User: What is the target, and where does the binder meet it?

Advisor: The target is a TfoX C-terminal domain-containing protein from Deinococcus, possibly just one domain of it. The binder is a nanobody, modelled against two helical stretches and the target's C-terminal tail. All structures and binding effects here come from computation rather than measurement.

User: Here is the target sequence: MSVPDSASVALLLNLGDKSARMLSSVGIHTVGELRAVGPVEAYQRLQVMGERPSLTLLWAMVAGLRGEHWNTLGHKEKLSLQRQLTTE

And here is the starting nanobody: QVKLQQSGGGLVQPGGSLRLSCAASESIRRSSYMGWYRQAPGNQRELVATILSRGRILYADSVKGRFTISRDNAKNTVYLQMNNLEPGDTAVYYCNLKILDEGPQTQDYWGQGTQVTVSS

Folding the sequences together gives this model.
Amino acid sequence: MSVPDSASVALLLNLGDKSARMLSSVGIHTVGELRAVGPVEAYQRLQVMGERPSLTLLWAMVAGLRGEHWNTLGHKEKLSLQRQLTTE
Amino acid sequence: QVKLQQSGGGLVQPGGSLRLSCAASESIRRSSYMGWYRQAPGNQRELVATILSRGRILYADSVKGRFTISRDNAKNTVYLQMNNLEPGDTAVYYCNLKILDEGPQTQDYWGQGTQVTVSS
Repeated sequence: MSVPDSASVALLLNLGDKSARMLSSVGIHTVGELRAVGPVEAYQRLQVMGERPSLTLLWAMVAGLRGEHWNTLGHKEKLSLQRQLTTE
Repeated sequence: QVKLQQSGGGLVQPGGSLRLSCAASESIRRSSYMGWYRQAPGNQRELVATILSRGRILYADSVKGRFTISRDNAKNTVYLQMNNLEPGDTAVYYCNLKILDEGPQTQDYWGQGTQVTVSS
């Protein structure tokens, strides 16, 4: 059962109250807002706001938006996401 | 070691404009975020504007439409154009450089700070 875009990010698979509080600090409250900003940019916003997000949170957002557990993300995709964080 | 040299700032009346500059002491070959934070007395330092990797720009809601961040890569310099200044913009403004690596951590450098005072 997928979570609707209007729902709080706290209800998204892989995320909870702690993750939602951090995302709220960068203006992301709903699943739809997270989808629009995208997990990579959301992660970067957390970094510049001083939250020190883990890479697991990045995996959690990407997989959660697909309705999948974060631990099913493949190594190749994890590397691609990390490159997106550091690519100019 | 990278040093950030800030310039600009000062006293201005409400509605006025200022431009802040921040020059890095060397060319940054790795991906980085470069931007501005501010701290008013009694408050925590807060983000004002930053240029993320690949050129995405993030502004604090309180400054959107009034402030513009830009970067001159040839000069290793970031600018903050501040228009329509309000008394609530009074703060020490700090330039920040975050150098990214492949992990989640960043290597942070801070400028010396520049006072901006908006007073009638």

How do they fit together?

Advisor: Numbering runs sequentially along each chain, without an antibody scheme. In CDR1, Ser31 and Ser32 hold the target's tail, while Tyr33 lies across target Gln44, Gln47 and Val48. In CDR2, Leu52 and Ser53 meet target Gln44, and Arg56 pairs with target Glu41. CDR3 reaches target Gln47, Gln82 and Thr86, and the framework covers target Val48 and Met49.

User: The first step is S31A in the nanobody. Is it predicted to be the better binder?

Advisor: No, it is predicted to be worse. Ser31 hydrogen-bonds to the target's Thr86 backbone and Glu88. Alanine lacks the hydroxyl and makes a backbone bond to target Thr87 instead, while binder Ser32 lets go of target Glu88. The rearranged tail contacts apparently do not repay these losses.

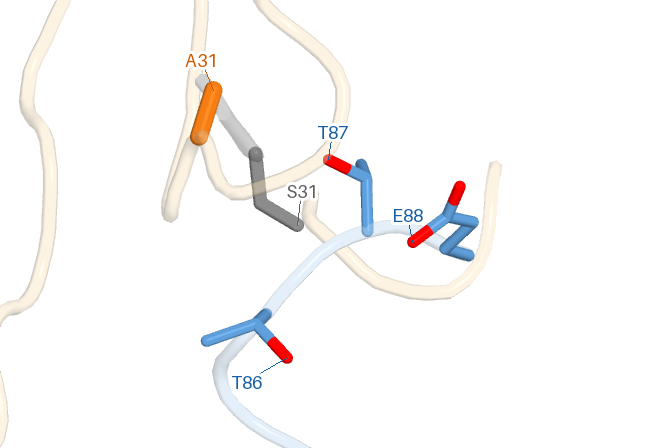
S31A is shown with target Thr86, Thr87 and Glu88, the old side chain in gray, the new one in orange and target residues in blue. These views use one predicted model apiece and draw its polar contacts as dashes; only those that persist from model to model count as bonds in the text.

User: Is S31P expected to bind less well than the starting design?

Advisor: No, comparable binding is expected. Proline also gives up the serine's hydrogen bonds, but its ring stays against target Thr86 and Glu88, which may be why it fares better than alanine. The starting design stays.

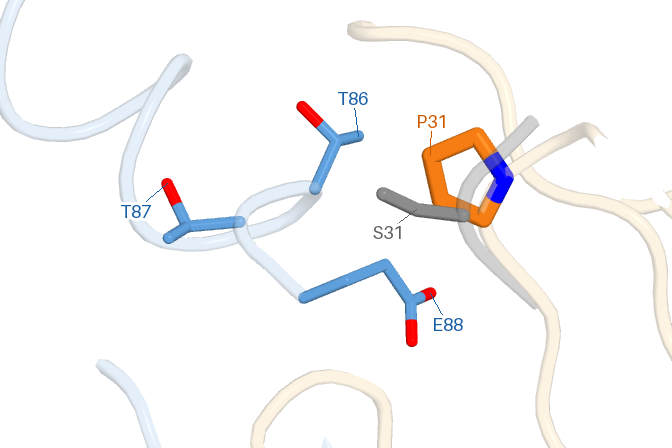
S31P is shown with target Thr86, Thr87 and Glu88.

User: Up, down, or flat: binding after S31T/L52R?

Advisor: Down, in the prediction. Thr31 keeps the serine's hydrogen bonds. Arg52 trades leucine's packing against target Gln44 and Val48 for a hydrogen bond to that glutamine and a salt bridge to target Glu88. Binder Tyr33 also loses its bond to target Gln47. Disturbing this patch may outweigh the new charge pair, though the substitutions are not separated. Neither is kept.

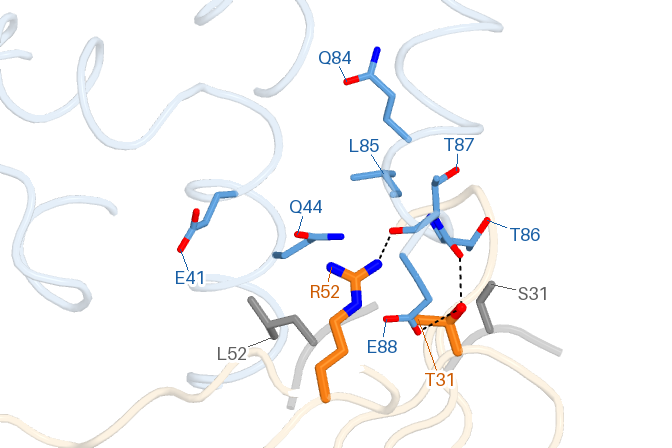
S31T/L52R is shown with target Gln44, Thr86 and Glu88.

User: Is P104A, in CDR3, predicted to improve binding?

Advisor: Yes, it is predicted to bind better. The backbone bond to target Gln47 survives, and alanine rests against target Leu85 where proline met target Leu55. Binder Leu100 leaves target Thr86. Removing the rigid ring may let the loop settle more comfortably. This becomes the best design so far.

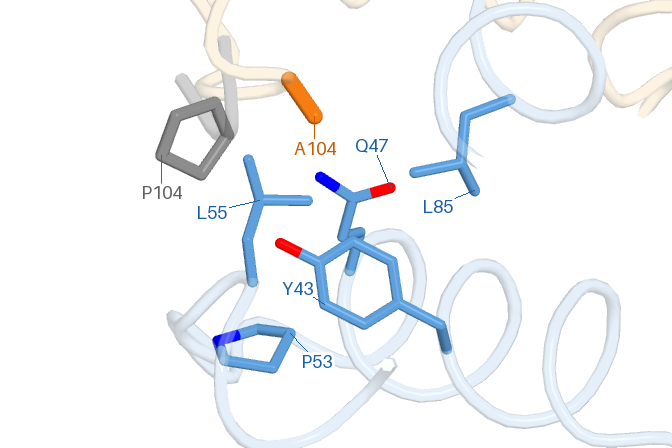
P104A is shown with target Gln47, Leu55 and Leu85.

User: Would one expect adding Y33I/R56K to weaken binding?

Advisor: Yes, weaker binding is expected, so the pair is dropped. Ile33 still touches target Val48 but loses tyrosine's contacts with target Gln44 and Gln47, including the hydrogen bond. Lys56 lies against target Glu41 without arginine's salt bridge. Either loss could matter.

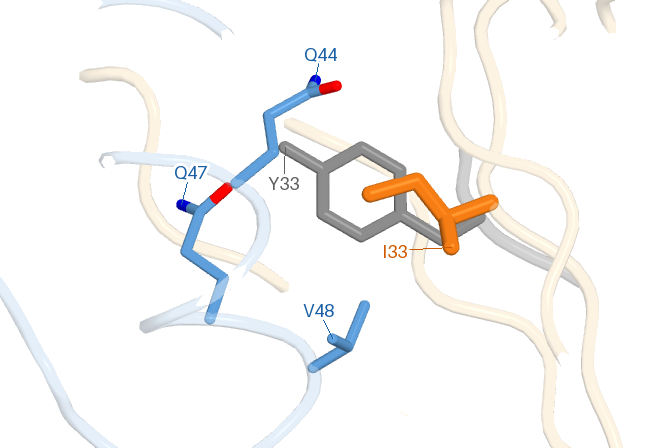
Y33I is shown with target Gln44, Gln47 and Val48.

User: Does binding go up, go down or stay flat with S32N/Y33P?

Advisor: It is predicted to go far down. Asn32 only grazes target Leu85 and Thr86, losing the backbone bond to target Glu88. Of tyrosine's partners, Pro33 retains only target Val48, and binder Ala104 loses its bond to target Gln47. Proline may also strain CDR1, but the blame cannot be divided. Both are discarded.

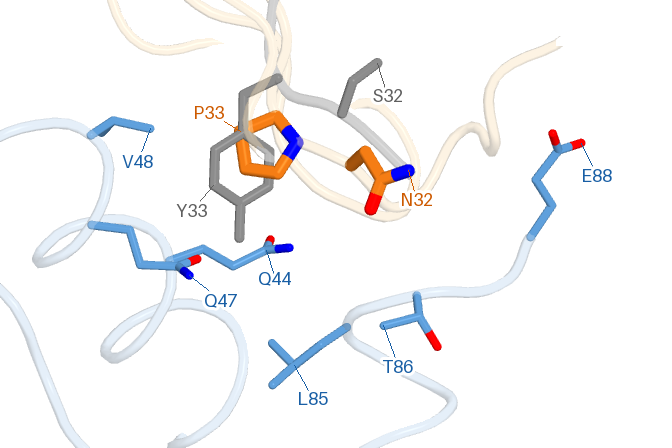
S32N/Y33P is shown with target Gln44, Gln47, Val48 and Glu88.

User: Is Y33N alone predicted to give a better binder?

Advisor: No, a far worse one is predicted. The nanobody cannot be placed reliably on the target, so there are no new contacts to describe. Asparagine is probably too short and polar to replace an aromatic ring spanning target Gln44, Gln47 and Val48. Tyr33 stays.

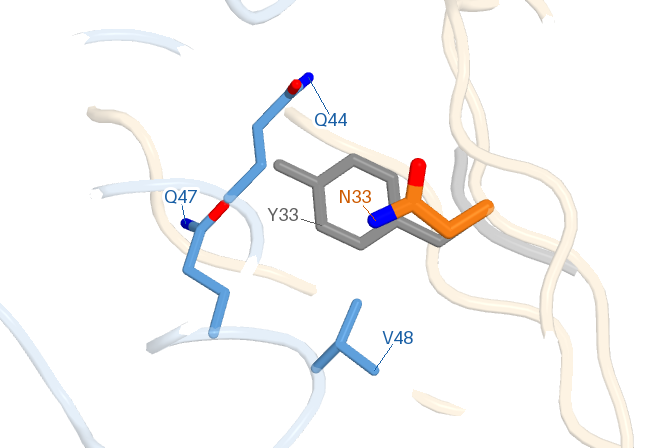
Y33N is shown with target Gln44, Gln47 and Val48.

User: With Ala104 in place, is S31P predicted to give weaker binding?

Advisor: No, similar binding is predicted. Proline stays against target Thr86 without serine's hydrogen bonds. Elsewhere, binder Glu102 gains a backbone bond to target Gln82, and binder Leu58 leaves target Arg45. The changes seem to cancel, and the substitution is not adopted here.

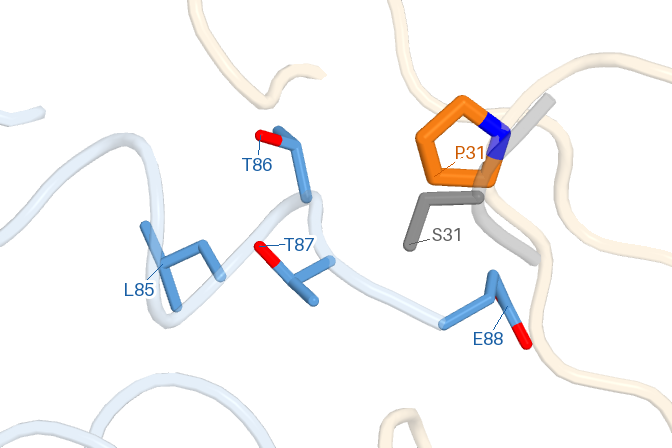
S31P is shown with target Leu85, Thr86, Thr87 and Glu88.

User: Up, down, or flat after R56K alone?

Advisor: Flat, as computed, so Arg56 stays. Here lysine preserves the salt bridge to target Glu41, suggesting that either positive side chain can serve. That points to Y33I as the likelier cause of the predicted loss with Y33I/R56K.

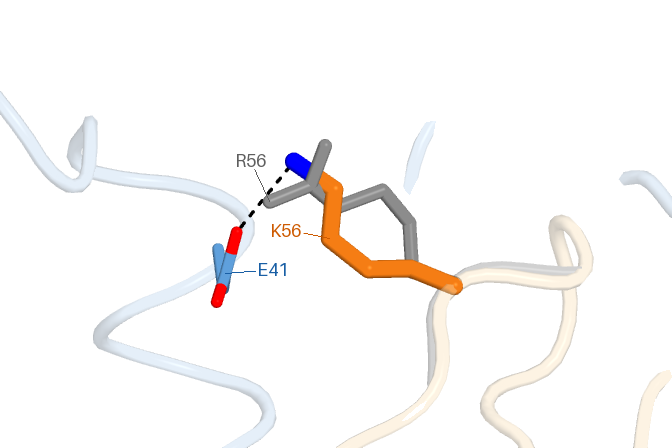
R56K is shown with target Glu41.

User: Is the S53T variant predicted to be the better binder?

Advisor: Yes, it is predicted to be better. Thr53 keeps the hydrogen bond to target Gln44 and exchanges one to the target's Leu85 backbone for contact with target Glu88. Binder Leu100 returns to target Thr86. Threonine adds a methyl group while keeping the hydroxyl, plausibly fitting more snugly beside the tail. The best design so far is now S53T/P104A.

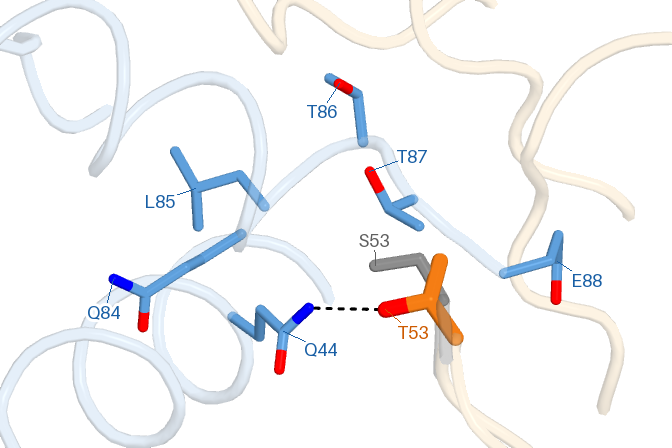
S53T is shown with target Gln44, Leu85, Thr86 and Glu88.

User: Would one expect S31P to weaken that design?

Advisor: No, binding is expected to be about the same. Proline loses the bond to the target's Thr86 backbone but still lies against target Thr86 and Glu88. Binder Arg54 gains contact with target Thr87, perhaps compensating. The best design so far is unchanged.

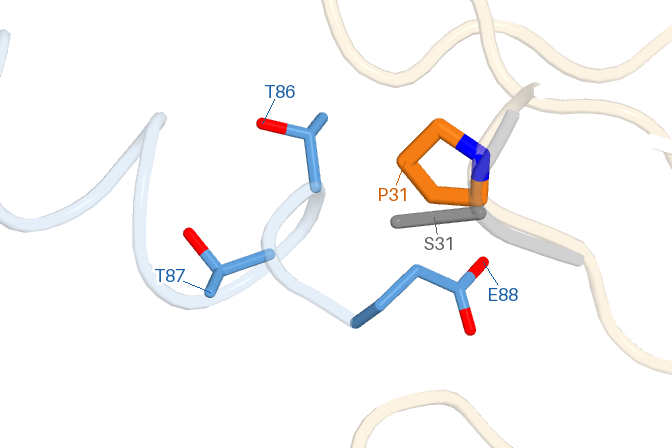
S31P is shown with target Thr86, Thr87 and Glu88.

User: And after S31P/G55D, is binding up, down, or flat?

Advisor: Up, by prediction, and both substitutions carry forward. Pro31 sits as in the previous step, so the difference appears to come from Asp55 in CDR2, alone or together with proline. Neither glycine nor aspartate there touches the target consistently, suggesting an indirect effect. Binder Leu52 gains contact with target Val48, and binder Arg56 no longer sits near the like-charged target Arg45. Along the tail, binder Arg54 reaches target Thr87, while binder Ser32 and Thr53 release target Glu88. The negative charge may help organize this arginine-rich loop.

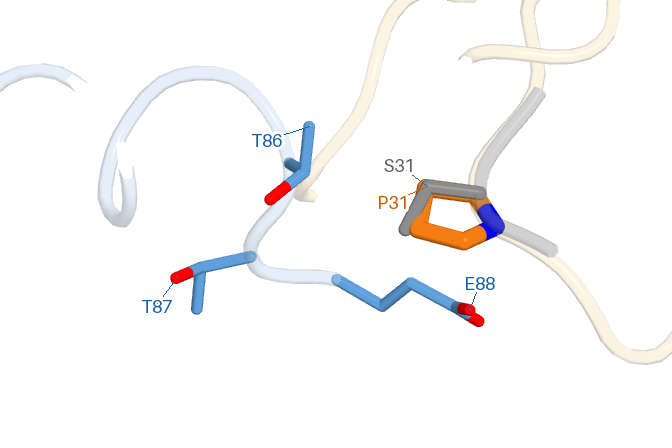
S31P is shown with target Thr86, Thr87 and Glu88.

User: Is T53Q/L100H predicted to beat the best design so far?

Advisor: No, it is predicted to be much worse. The longer Gln53 touches target Gln44 and Thr86 but lacks threonine's hydrogen bond. His100 meets target Thr86, as leucine did. Packing also slips elsewhere, including between binder Ala104 and target Leu85. The missing bond is a plausible cause, but histidine may contribute. Neither is kept.

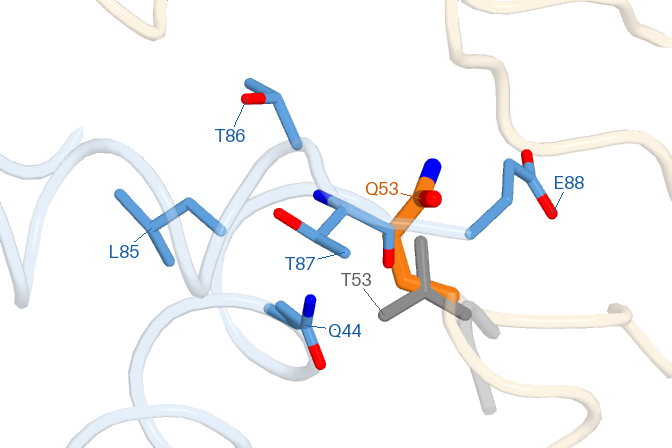
T53Q is shown with target Gln44 and Thr86.

User: Is L52N/R54N expected to bind less well?

Advisor: Yes, it is predicted to give far weaker binding, and the pair is dropped. Leu52 covers target Gln44 and Val48, and Arg54 reaches target Thr87, but the variant has no dependable modelled arrangement to compare. Losing the hydrophobic leucine would fit the S31T/L52R result, although neither step isolates it.

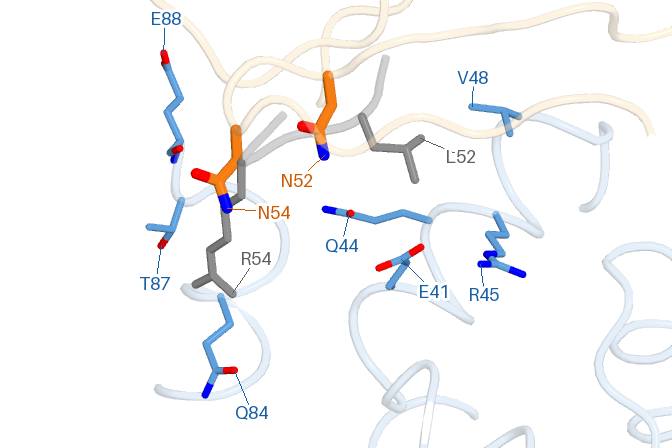
L52N/R54N is laid onto the earlier design's pose, with target Gln44, Val48 and Thr87.

User: Up, down, or flat with R29H/Y33V?

Advisor: Down, according to the prediction. In CDR1, Arg29 only brushes target Glu88, and histidine makes no lasting contact. Val33 hardly reaches target Val48 and abandons target Gln44 and Gln47, which looks like the greater loss given the other substitutions there. Both are set aside.

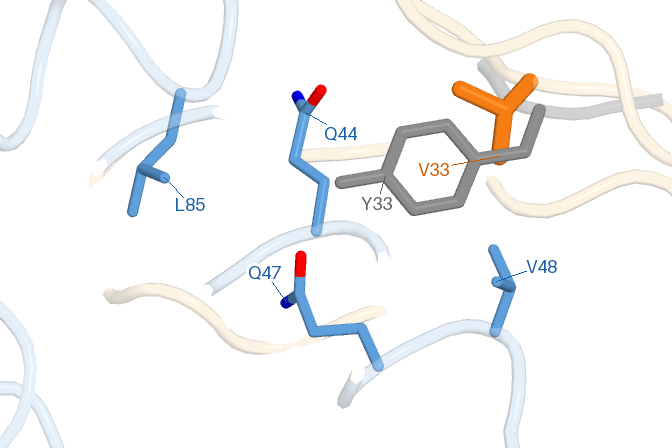
Y33V is shown with target Gln44, Gln47 and Val48.

User: Is Y33H predicted to be the better binder?

Advisor: No, it is predicted to be far worse. Histidine still touches target Gln44 and Val48 and hydrogen-bonds to target Gln47, losing only the packing against that residue. Its smaller, more polar ring may cover the patch less well, but the contacts do not explain so large a drop.

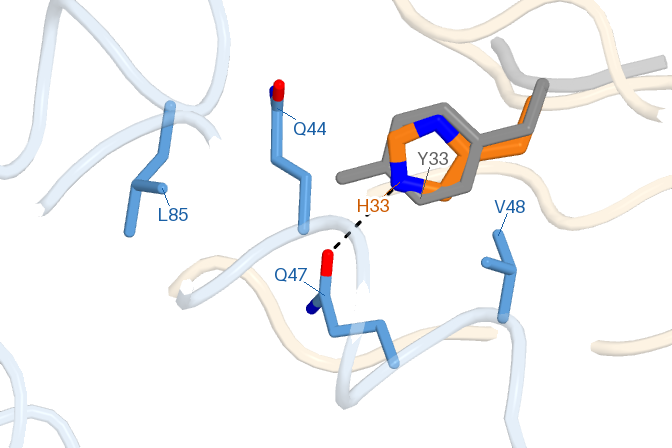
Y33H is shown with target Gln44, Gln47 and Val48.

User: Which design comes out best overall?

Advisor: S31P/S53T/G55D/P104A, which is predicted to bind far better than the start and has a confidently modelled interface. Its sequence is: QVKLQQSGGGLVQPGGSLRLSCAASESIRRPSYMGWYRQAPGNQRELVATILTRDRILYADSVKGRFTISRDNAKNTVYLQMNNLEPGDTAVYYCNLKILDEGAQTQDYWGQGTQVTVSS

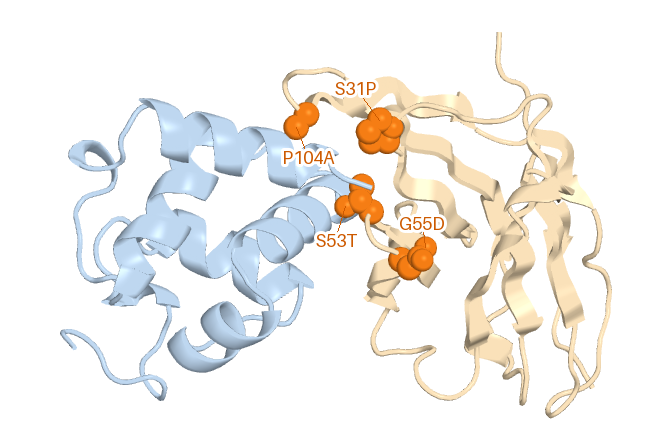
The whole final complex is shown with the target in pale blue, the binder in pale orange and the side chains that differ from the start as orange spheres.

User: What does this target want from a binder?

Advisor: The predictions favor close coverage of target Gln44, Gln47 and Val48, by binder Tyr33 above all and probably by a hydrophobic side chain such as Leu52. Binder Tyr37, Leu47 and Thr50 extend that coverage over target Val48 and Met49, though no step varies them.

Around this center, they favor a small hydroxyl-bearing residue at binder position 53, preferably threonine, for target Gln44, and a positive charge at 56 for target Glu41. Alanine is preferred to proline at 104. Position 31 accepts serine or proline against the target's tail, and Asp55 is favored alongside Pro31, apparently indirectly.

The predictions argue against alanine at 31 and against the paired substitutions that make 52 polar or lengthen 53. Most consistently, they argue against replacing Tyr33: every variant without it is predicted to bind worse, even when its hydrogen bond is preserved.